Client: The target is late competence development protein ComFB from Desulfovibrionaceae: MTQQTLIIRGIDVGMIKNRNESRVAELLPQLMEEHYVDFIFDPLDIQDIYALSLNLIPAHYAQKGSIVLSDRLSDFEIRSRIRDAIERVLDNPTRADRS

The starting antibody Fv, numbered sequentially along each chain, is: VH: EVQLQQSGAELVKPGASVKLSCTSSGFTFTNGAIQWVKQRPEEGLEWIGRIILANGATKYDPKFQGKATITVDTSSNTAYLQLNSLTSEDTALYYCTRRGKGLFGAMLYWGQGTLVTVSA VL: DIQMTQSPASLSASVGETVTITCRASGNIEDLLSWFQQKQGKSPQLLVYSASRLADGVPSRFSGSGSGTQYSLKINSLQPEDFGTYYCQHNDVGKPTFGGGTKLEIK

Folding the sequences together gives this model.
Amino acid sequence: MTQQTLIIRGIDVGMIKNRNESRVAELLPQLMEEHYVDFIFDPLDIQDIYALSLNLIPAHYAQKGSIVLSDRLSDFEIRSRIRDAIERVLDNPTRADRS
Amino acid sequence: EVQLQQSGAELVKPGASVKLSCTSSGFTFTNGAIQWVKQRPEEGLEWIGRIILANGATKYDPKFQGKATITVDTSSNTAYLQLNSLTSEDTALYYCTRRGKGLFGAMLYWGQGTLVTVSA
Amino acid sequence: DIQMTQSPASLSASVGETVTITCRASGNIEDLLSWFQQKQGKSPQLLVYSASRLADGVPSRFSGSGSGTQYSLKINSLQPEDFGTYYCQHNDVGKPTFGGGTKLEIK
Repeated sequence: MTQQTLIIRGIDVGMIKNRNESRVAELLPQLMEEHYVDFIFDPLDIQDIYALSLNLIPAHYAQKGSIVLSDRLSDFEIRSRIRDAIERVLDNPTRADRS
Repeated sequence: EVQLQQSGAELVKPGASVKLSCTSSGFTFTNGAIQWVKQRPEEGLEWIGRIILANGATKYDPKFQGKATITVDTSSNTAYLQLNSLTSEDTALYYCTRRGKGLFGAMLYWGQGTLVTVSA
Repeated sequence: DIQMTQSPASLSASVGETVTITCRASGNIEDLLSWFQQKQGKSPQLLVYSASRLADGVPSRFSGSGSGTQYSLKINSLQPEDFGTYYCQHNDVGKPTFGGGTKLEIK
């Protein structure tokens, strides 16, 4: 997938990413193995859970060395938001049969 | 409507084996797990193990390793609990159970229970 | 493995009273805790999931609370139909564990 370069007045800002992206990507597979081994998740389910998780977690953007304006959520809090996202995707009545 | 129907009561001799069934209706049988729970008279609930319906993978409490075997027949929407080498300690009510969707793993659906009595 | 210690083992109370049953986990279970009611001769029935959420159809006089390793079930304005045995459970598809149970007797 081609990643677009984001330029503002000649400055590349594309490296400024939500720091929660890597945390969700690391914790979601762990949660699936720990508590959801009984379900099959298709690729669209995984994408929905990832996106919804990020929407449930306060965004965390910063450049290296900047002062953080809000506290970073603990892994416990991130895991809680991911579990909410998983349960919402599992409870979606309009989604096709997951098997 | 989700339902779990269990096989009838069993009266068996020490040393024998018994195979209990749990037939589910009202949901897609290929997702989730069927779990088994033991309750002896005047005692609490003990988790025995579970089977994942999609791939047949089992997990057991170490206390039941070698005692219990959980299997599934997806063509009949039925899970089974086999108990081997029965003793008086195996006299109990046995439940099958499944989690509810959107309930963070909570066991919402329970069968009616199957009483197994082990008597000389 | 997580162990659940439930107390008290038995409890007597009068109709109209408020009672509290407690459950302690041997490690942090991240609110993955259910409460069940079991009446004589019946299957367990889910009352509370995710520590504090009421299952459908459960009267609002029941409430769950707690976090981490300490959890409670509270029954306000106790009714005659609340007689029975209560169990907490750590919800884990890998290895769920039950508390020892609390027998609630109505005076």

Consultant: All the structures and binding changes we discuss are computed predictions, not measurements.

Client: The first variant is VH F104Y. In CDR-H3, Phe104 rests against target Arg83, Asp84 and Glu87, and its backbone hydrogen-bonds to that glutamate. Is the tyrosine version a better binder?

Consultant: Yes, it is predicted to be better. Tyrosine keeps those contacts and adds a hydrogen bond to target Asp84. The ring lies on a charged stretch of helix, where a hydroxyl probably helps by reaching a nearby carboxylate. This becomes the parent, the design we build on.

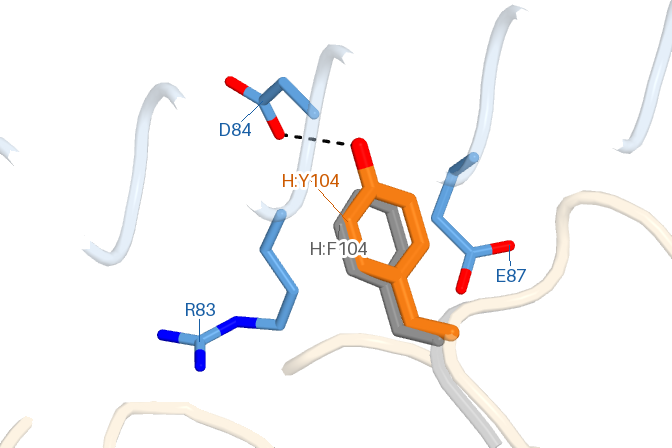
VH F104Y beside target Arg83, Asp84 and Glu87, with the old side chain gray, the new one orange and the target residues blue. In every panel, a dashed line is a polar contact in that particular model; some don't hold up in repeat predictions, and the text doesn't count them.

Client: Next come VH K101V, VH G102R and VL E30I together. VH Lys101 grazes target Leu90 and Asp91, and VH Gly102 grazes target Glu87 and Asp91. VL Glu30, in CDR-L1, touches target Phe76 and forms salt bridges with target Arg79 and Arg83. Does this hurt binding?

Consultant: Yes, predicted binding suffers badly, so the parent stays. VH Arg102 gains a salt bridge to target Asp91, but VL Ile30 keeps only the Phe76 contact, and VL Leu32 and Val93 lose their packing against target His35. Leaving the target's arginines without an acidic partner is a plausible cause, though that mutation is not isolated.

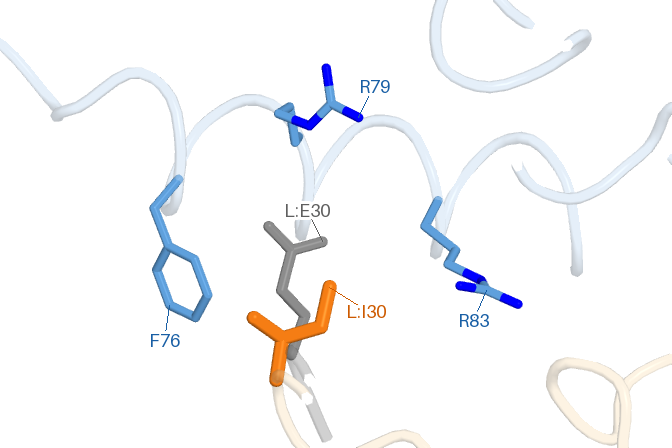
VL E30I with target Phe76, Arg79 and Arg83.

Client: In CDR-H1, VH Gly32 makes a backbone-to-backbone hydrogen bond with target Asp38. What happens with VH G32S?

Consultant: Modelled binding gets weaker. The hydrogen bond disappears, and serine only brushes Asp38. Glycine probably allows a close approach or a backbone shape that even a small side chain disturbs, so we keep it.

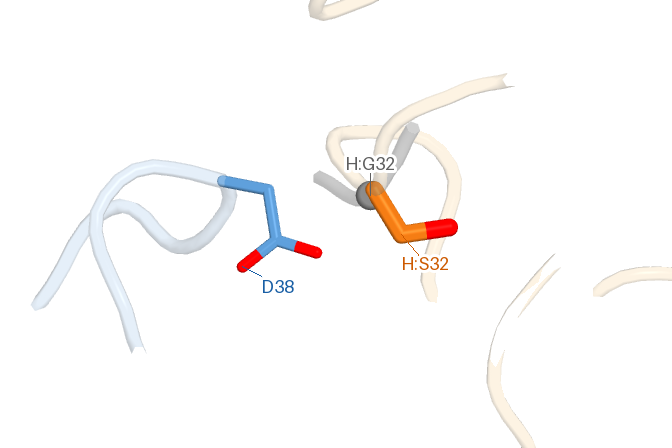
VH G32S with target Asp38.

Client: Evaluate VH R50Y, VH G105V and VL E30I. VH Arg50 in CDR-H2 lightly touches target Val37, VH Gly105 in CDR-H3 skims target Glu87, and VL Glu30 meets target Phe76, Arg79 and Arg83. Better, worse or equivalent?

Consultant: Far worse in the prediction, and the parent stands. The variant has no reliable placement on the target, so I cannot describe new contacts. Removing the VL acid may again contribute, but so may either VH mutation.

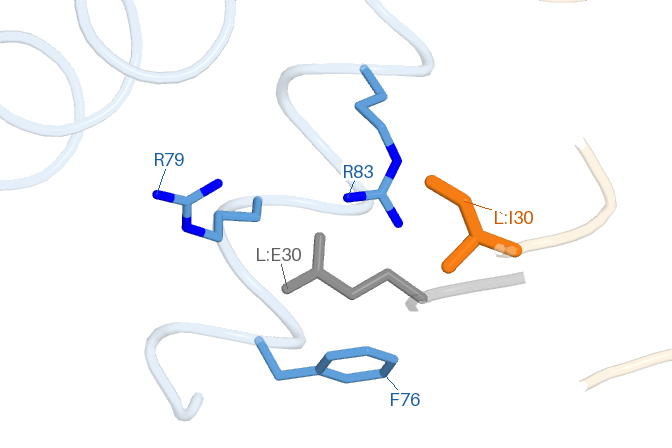
VL E30I shown against target Phe76, Arg79 and Arg83.

Client: VH Arg99, in CDR-H3, forms a salt bridge with target Asp38, hydrogen-bonds to the target's His35 backbone, and lies against its Tyr36 and Phe39. Is VH R99H a better binder than the parent?

Consultant: No, it is predicted to be much poorer, and no dependable bound arrangement emerges. Histidine is shorter and mostly uncharged, so it probably lacks the reach and charge needed to engage this acidic loop. Arginine stays.

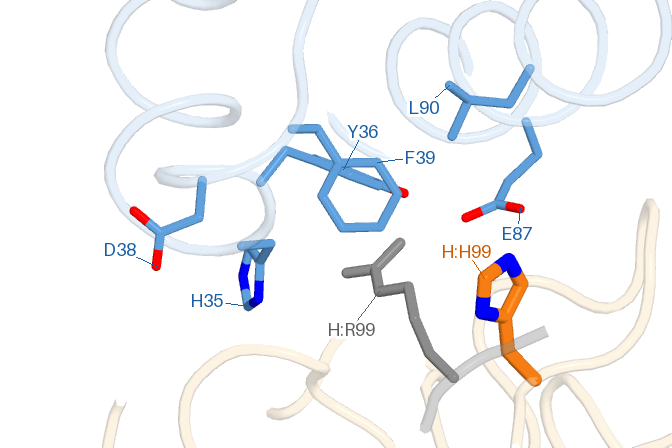
VH R99H with target His35, Tyr36, Asp38, Phe39, Glu87 and Leu90.

Client: VL Gly94, in CDR-L3, has no consistent contact with the target. Before I order VL G94N, does it hurt binding?

Consultant: No, it is actually expected to help. Asparagine hydrogen-bonds to the backbone of target Glu34, so its amide seems to turn an idle position into another point of attachment. The new parent carries VH F104Y and VL G94N.

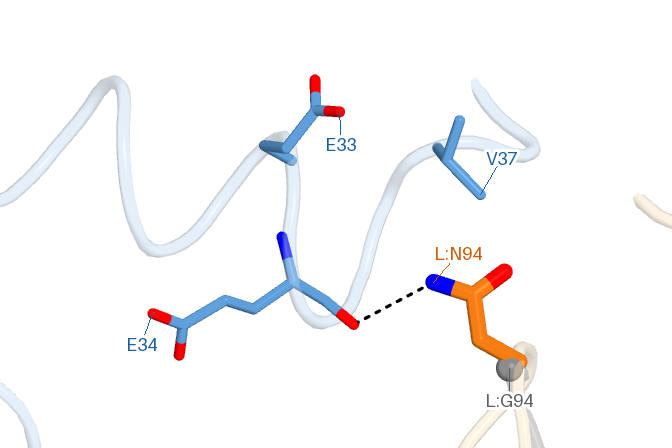
VL G94N with target Glu33, Glu34 and Val37.

Client: VH Ile52, in CDR-H2, sits against target Val37 and Asp38. What happens if we go with VH I52M?

Consultant: Predicted binding weakens, so isoleucine remains. Methionine touches the same residues, but neighbouring contacts shift: VH Asn31 loses its hold on target Phe39 and Ile40, and VH Arg99 packs against target Asp38 instead of Tyr36. The stiffer, branched isoleucine may seat this loop better.

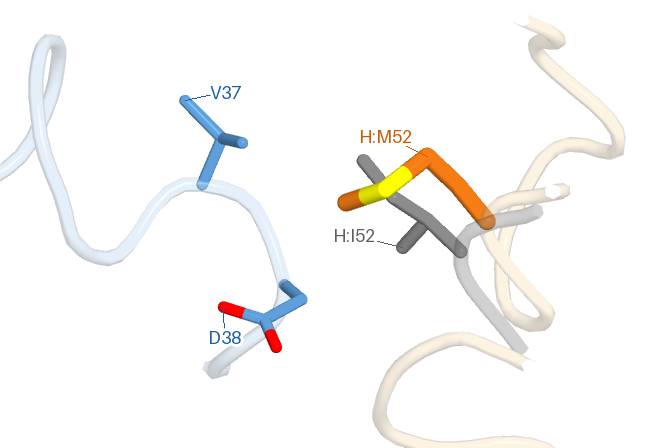
VH I52M with target Val37 and Asp38.

Client: Evaluate VH N31D. This CDR-H1 asparagine leans on target Phe39 and hydrogen-bonds to the backbone of target Ile40. Better, worse or equivalent?

Consultant: About equivalent, as computed, and the parent is unchanged. Aspartate loses the hydrogen bond and only skims target Asp38, Phe39 and Ile40, while VH Arg99 loses contact with target Tyr36. The thinner contacts do not explain the tie, though it suggests that this hydrogen bond is dispensable.

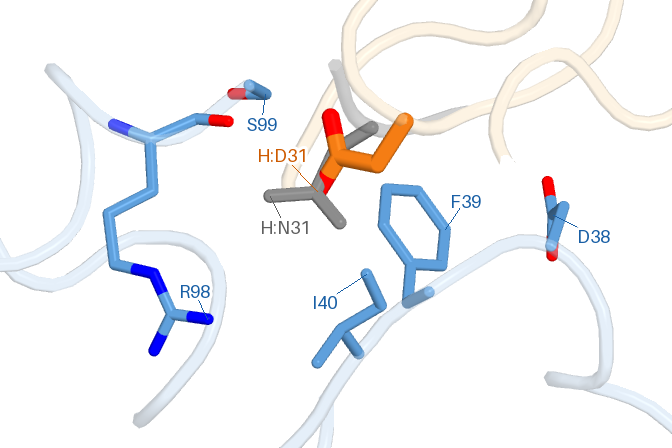
VH N31D with target Asp38, Phe39, Ile40, Arg98 and Ser99.

Client: In the current parent, the backbone of VH Gly102 hydrogen-bonds to target Glu87. Does VH G102K make a better binder?

Consultant: No, they are predicted to be on par. Lysine forms a salt bridge with target Asp91, and VL Asn28 picks up target Phe76, but the backbone bonds from VH positions 102 and 103 to target Glu87 are lost. The gains and losses may cancel. We keep glycine.

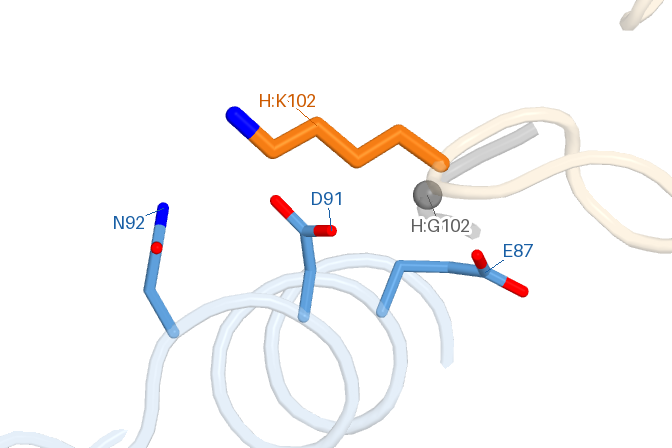
VH G102K with target Glu87, Asp91 and Asn92.

Client: Now take E30S, D92S and N94T, all in VL. Glu30 engages target Phe76, Arg79 and Arg83, Asp92 in CDR-L3 brushes target Glu34 and His35, and Asn94 bonds to the target's Glu34 backbone. Does the combination hurt?

Consultant: Yes, modelled binding suffers, and it is not carried forward. VL Ser30 still touches target Phe76 but has no salt bridges, VL Ser92 and Thr94 make no lasting contact, and VL Leu32 loses target His35. These small, neutral side chains probably lack the charge or reach of the ones they replace, although I cannot divide the cost among them.

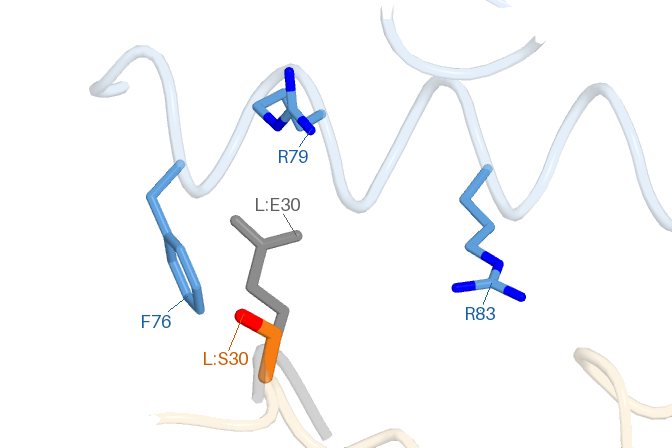
VL E30S with target Phe76, Arg79 and Arg83.

Client: What happens with VH G102Y, VH Y104K and VL E30K? Both VH residues hydrogen-bond through their backbones to target Glu87, VH Tyr104 also covers target Arg83 and Asp84, and VL Glu30 pairs with target Arg79 and Arg83.

Consultant: Predicted binding gets far weaker, so we retain the parent. The complex is too uncertain to read contacts from. Lysine at VL 30 would face positive charges, lysine at VH 104 removes the ring, and tyrosine at VH 102 adds bulk; any of these could contribute.

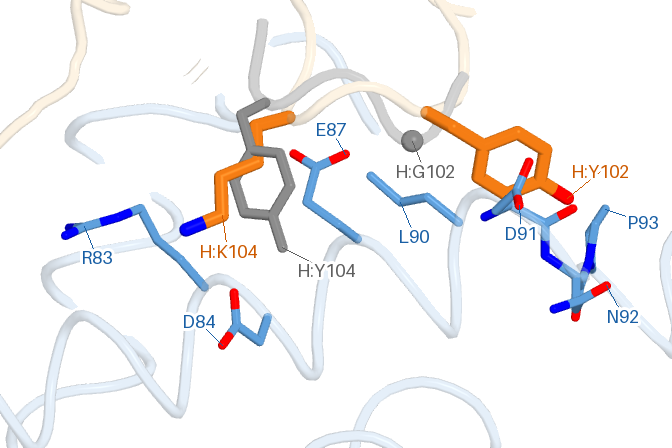
VH Y104K and G102Y, laid onto the parent's pose, with target Arg83, Asp84, Glu87, Leu90, Asp91, Asn92 and Pro93.

Client: Evaluate VH G102N, VH Y104F and VL V93I. VH Gly102 bonds to target Glu87, VH Tyr104 lies on the helix and bonds to target Asp84, and VL Val93 in CDR-L3 touches target His35 and Asp38. Better, worse or equivalent?

Consultant: Roughly equivalent by prediction, so the parent holds. VH Phe104 keeps the ring contacts without the Asp84 hydrogen bond, and VL Asn94 loses its bond to target Glu34. Meanwhile VH Asn102 reaches target Asp91, and VL Ile93 adds target Val37. The extra packing may offset the missing hydrogen bonds.

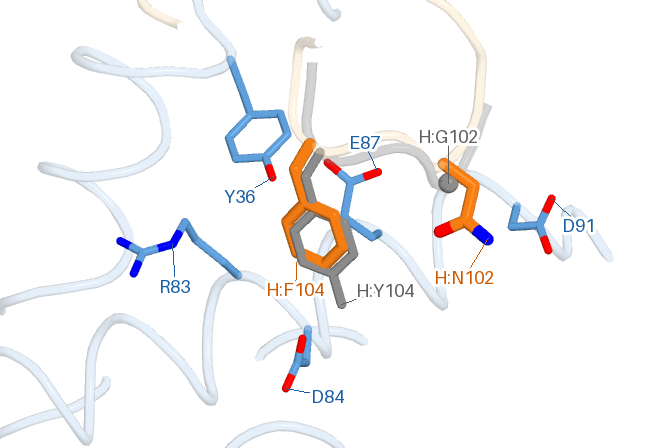
VH Y104F and G102N with target Tyr36, Arg83, Asp84, Glu87 and Asp91.

Client: Consider VH N31D, VH K101I and VL A55L. VH Asn31 contacts target Phe39 and Ile40, VH Lys101 only grazes target Leu90 and Asp91, and VL Ala55 in CDR-L2 has no stable contact. Is this variant a better binder?

Consultant: Yes, it is the better binder as modelled, and all three mutations enter the parent. VH Ile101 nestles against target Phe39, Leu90 and Asp91, VH Asp31 rests on target Phe39 and Ile40, and VL Leu55 remains without a steady partner. Isoleucine plausibly suits that largely nonpolar patch better than lysine does. VH N31D alone looks neutral, which fits this reading, but no variant isolates VH K101I.

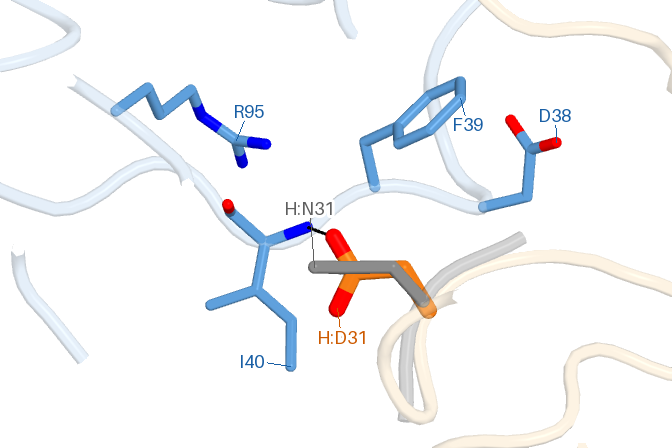
VH N31D with target Asp38, Phe39, Ile40 and Arg95.

Client: Next are D31N, I101K and Y104H, all in VH. Asp31 touches target Phe39 and Ile40, Ile101 covers target Phe39, Leu90 and Asp91, and Tyr104 meets target Arg83, Asp84 and Glu87. Before I order this, does it hurt binding?

Consultant: Yes, binding is expected to suffer, so the parent stays. VH His104 preserves the tyrosine's contacts, including the Asp84 hydrogen bond. However, VH Lys101 loses target Phe39 and hardly reaches Leu90 or Asp91, and VH Asn31 no longer packs against target Ile40. Lost nonpolar packing is a likely reason, though the smaller ring may also matter.

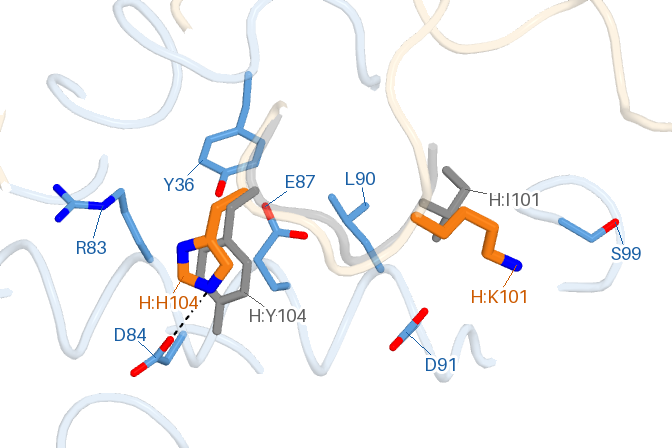
VH Y104H and I101K with target Tyr36, Arg83, Asp84, Glu87, Leu90, Asp91 and Ser99.

Client: VH Gly105 makes only glancing contact with target Glu87. What happens with VH G105N?

Consultant: Computed binding gets weaker, and glycine stays. Asparagine gains a hydrogen bond to target Glu87, and the VL Glu30 backbone gains one to target Arg83, so the contacts do not explain the result. Perhaps a side chain here strains CDR-H3.

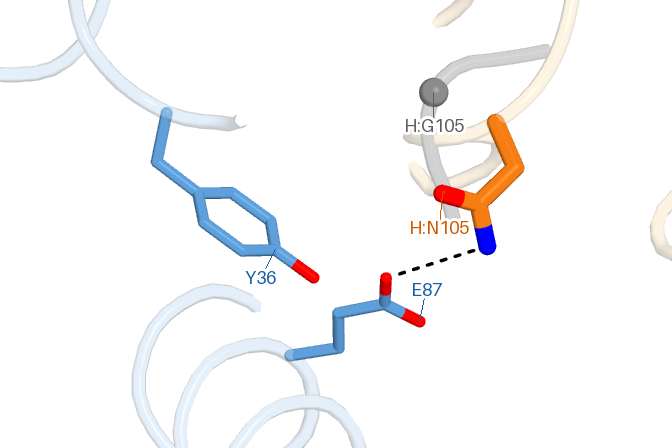
VH G105N with target Tyr36 and Glu87.

Client: Which design is best overall?

Consultant: The one carrying VH N31D, K101I and F104Y with VL A55L and G94N. It is predicted to bind far better than the start, with a confidently modelled interface. Its sequence is: VH: EVQLQQSGAELVKPGASVKLSCTSSGFTFTDGAIQWVKQRPEEGLEWIGRIILANGATKYDPKFQGKATITVDTSSNTAYLQLNSLTSEDTALYYCTRRGIGLYGAMLYWGQGTLVTVSA VL: DIQMTQSPASLSASVGETVTITCRASGNIEDLLSWFQQKQGKSPQLLVYSASRLLDGVPSRFSGSGSGTQYSLKINSLQPEDFGTYYCQHNDVNKPTFGGGTKLEIK

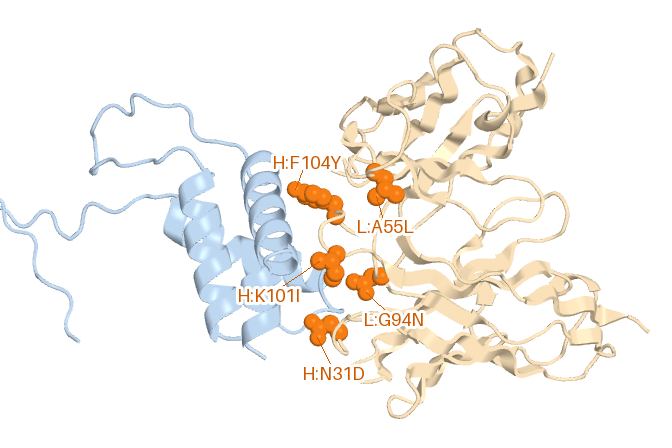
The whole final complex, with the target pale blue, the binder pale orange and the side chains that differ from the start as orange spheres.

Client: So what does this target want from a binder?

Consultant: The predictions favor gripping both the target's Glu33 to Ile40 segment and its helical face from Phe76 to Asp91. On the first, they favor arginine at VH 99 for target Asp38, glycine at VH 32 for backbone pairing, branched isoleucine at VH 52, and asparagine at VL 94 to reach the target's backbone.

On the helix, they favor an aromatic ring at VH 104, preferably tyrosine, and complementary charges: VL Glu30 opposite target Arg79 and Arg83, and VL Arg53 opposite target Asp84. Nonpolar VH Ile101 links the two regions through target Phe39 and Leu90. The evidence for VL 30 and VH 101 comes from combined mutations, and that for VL 53 from contacts alone.

VH 31 and 102 tolerate some change. The predictions argue against histidine at VH 99, methionine at VH 52, removing the acid at VL 30, and adding side chains at VH 32 or 105, even when a new hydrogen bond appears.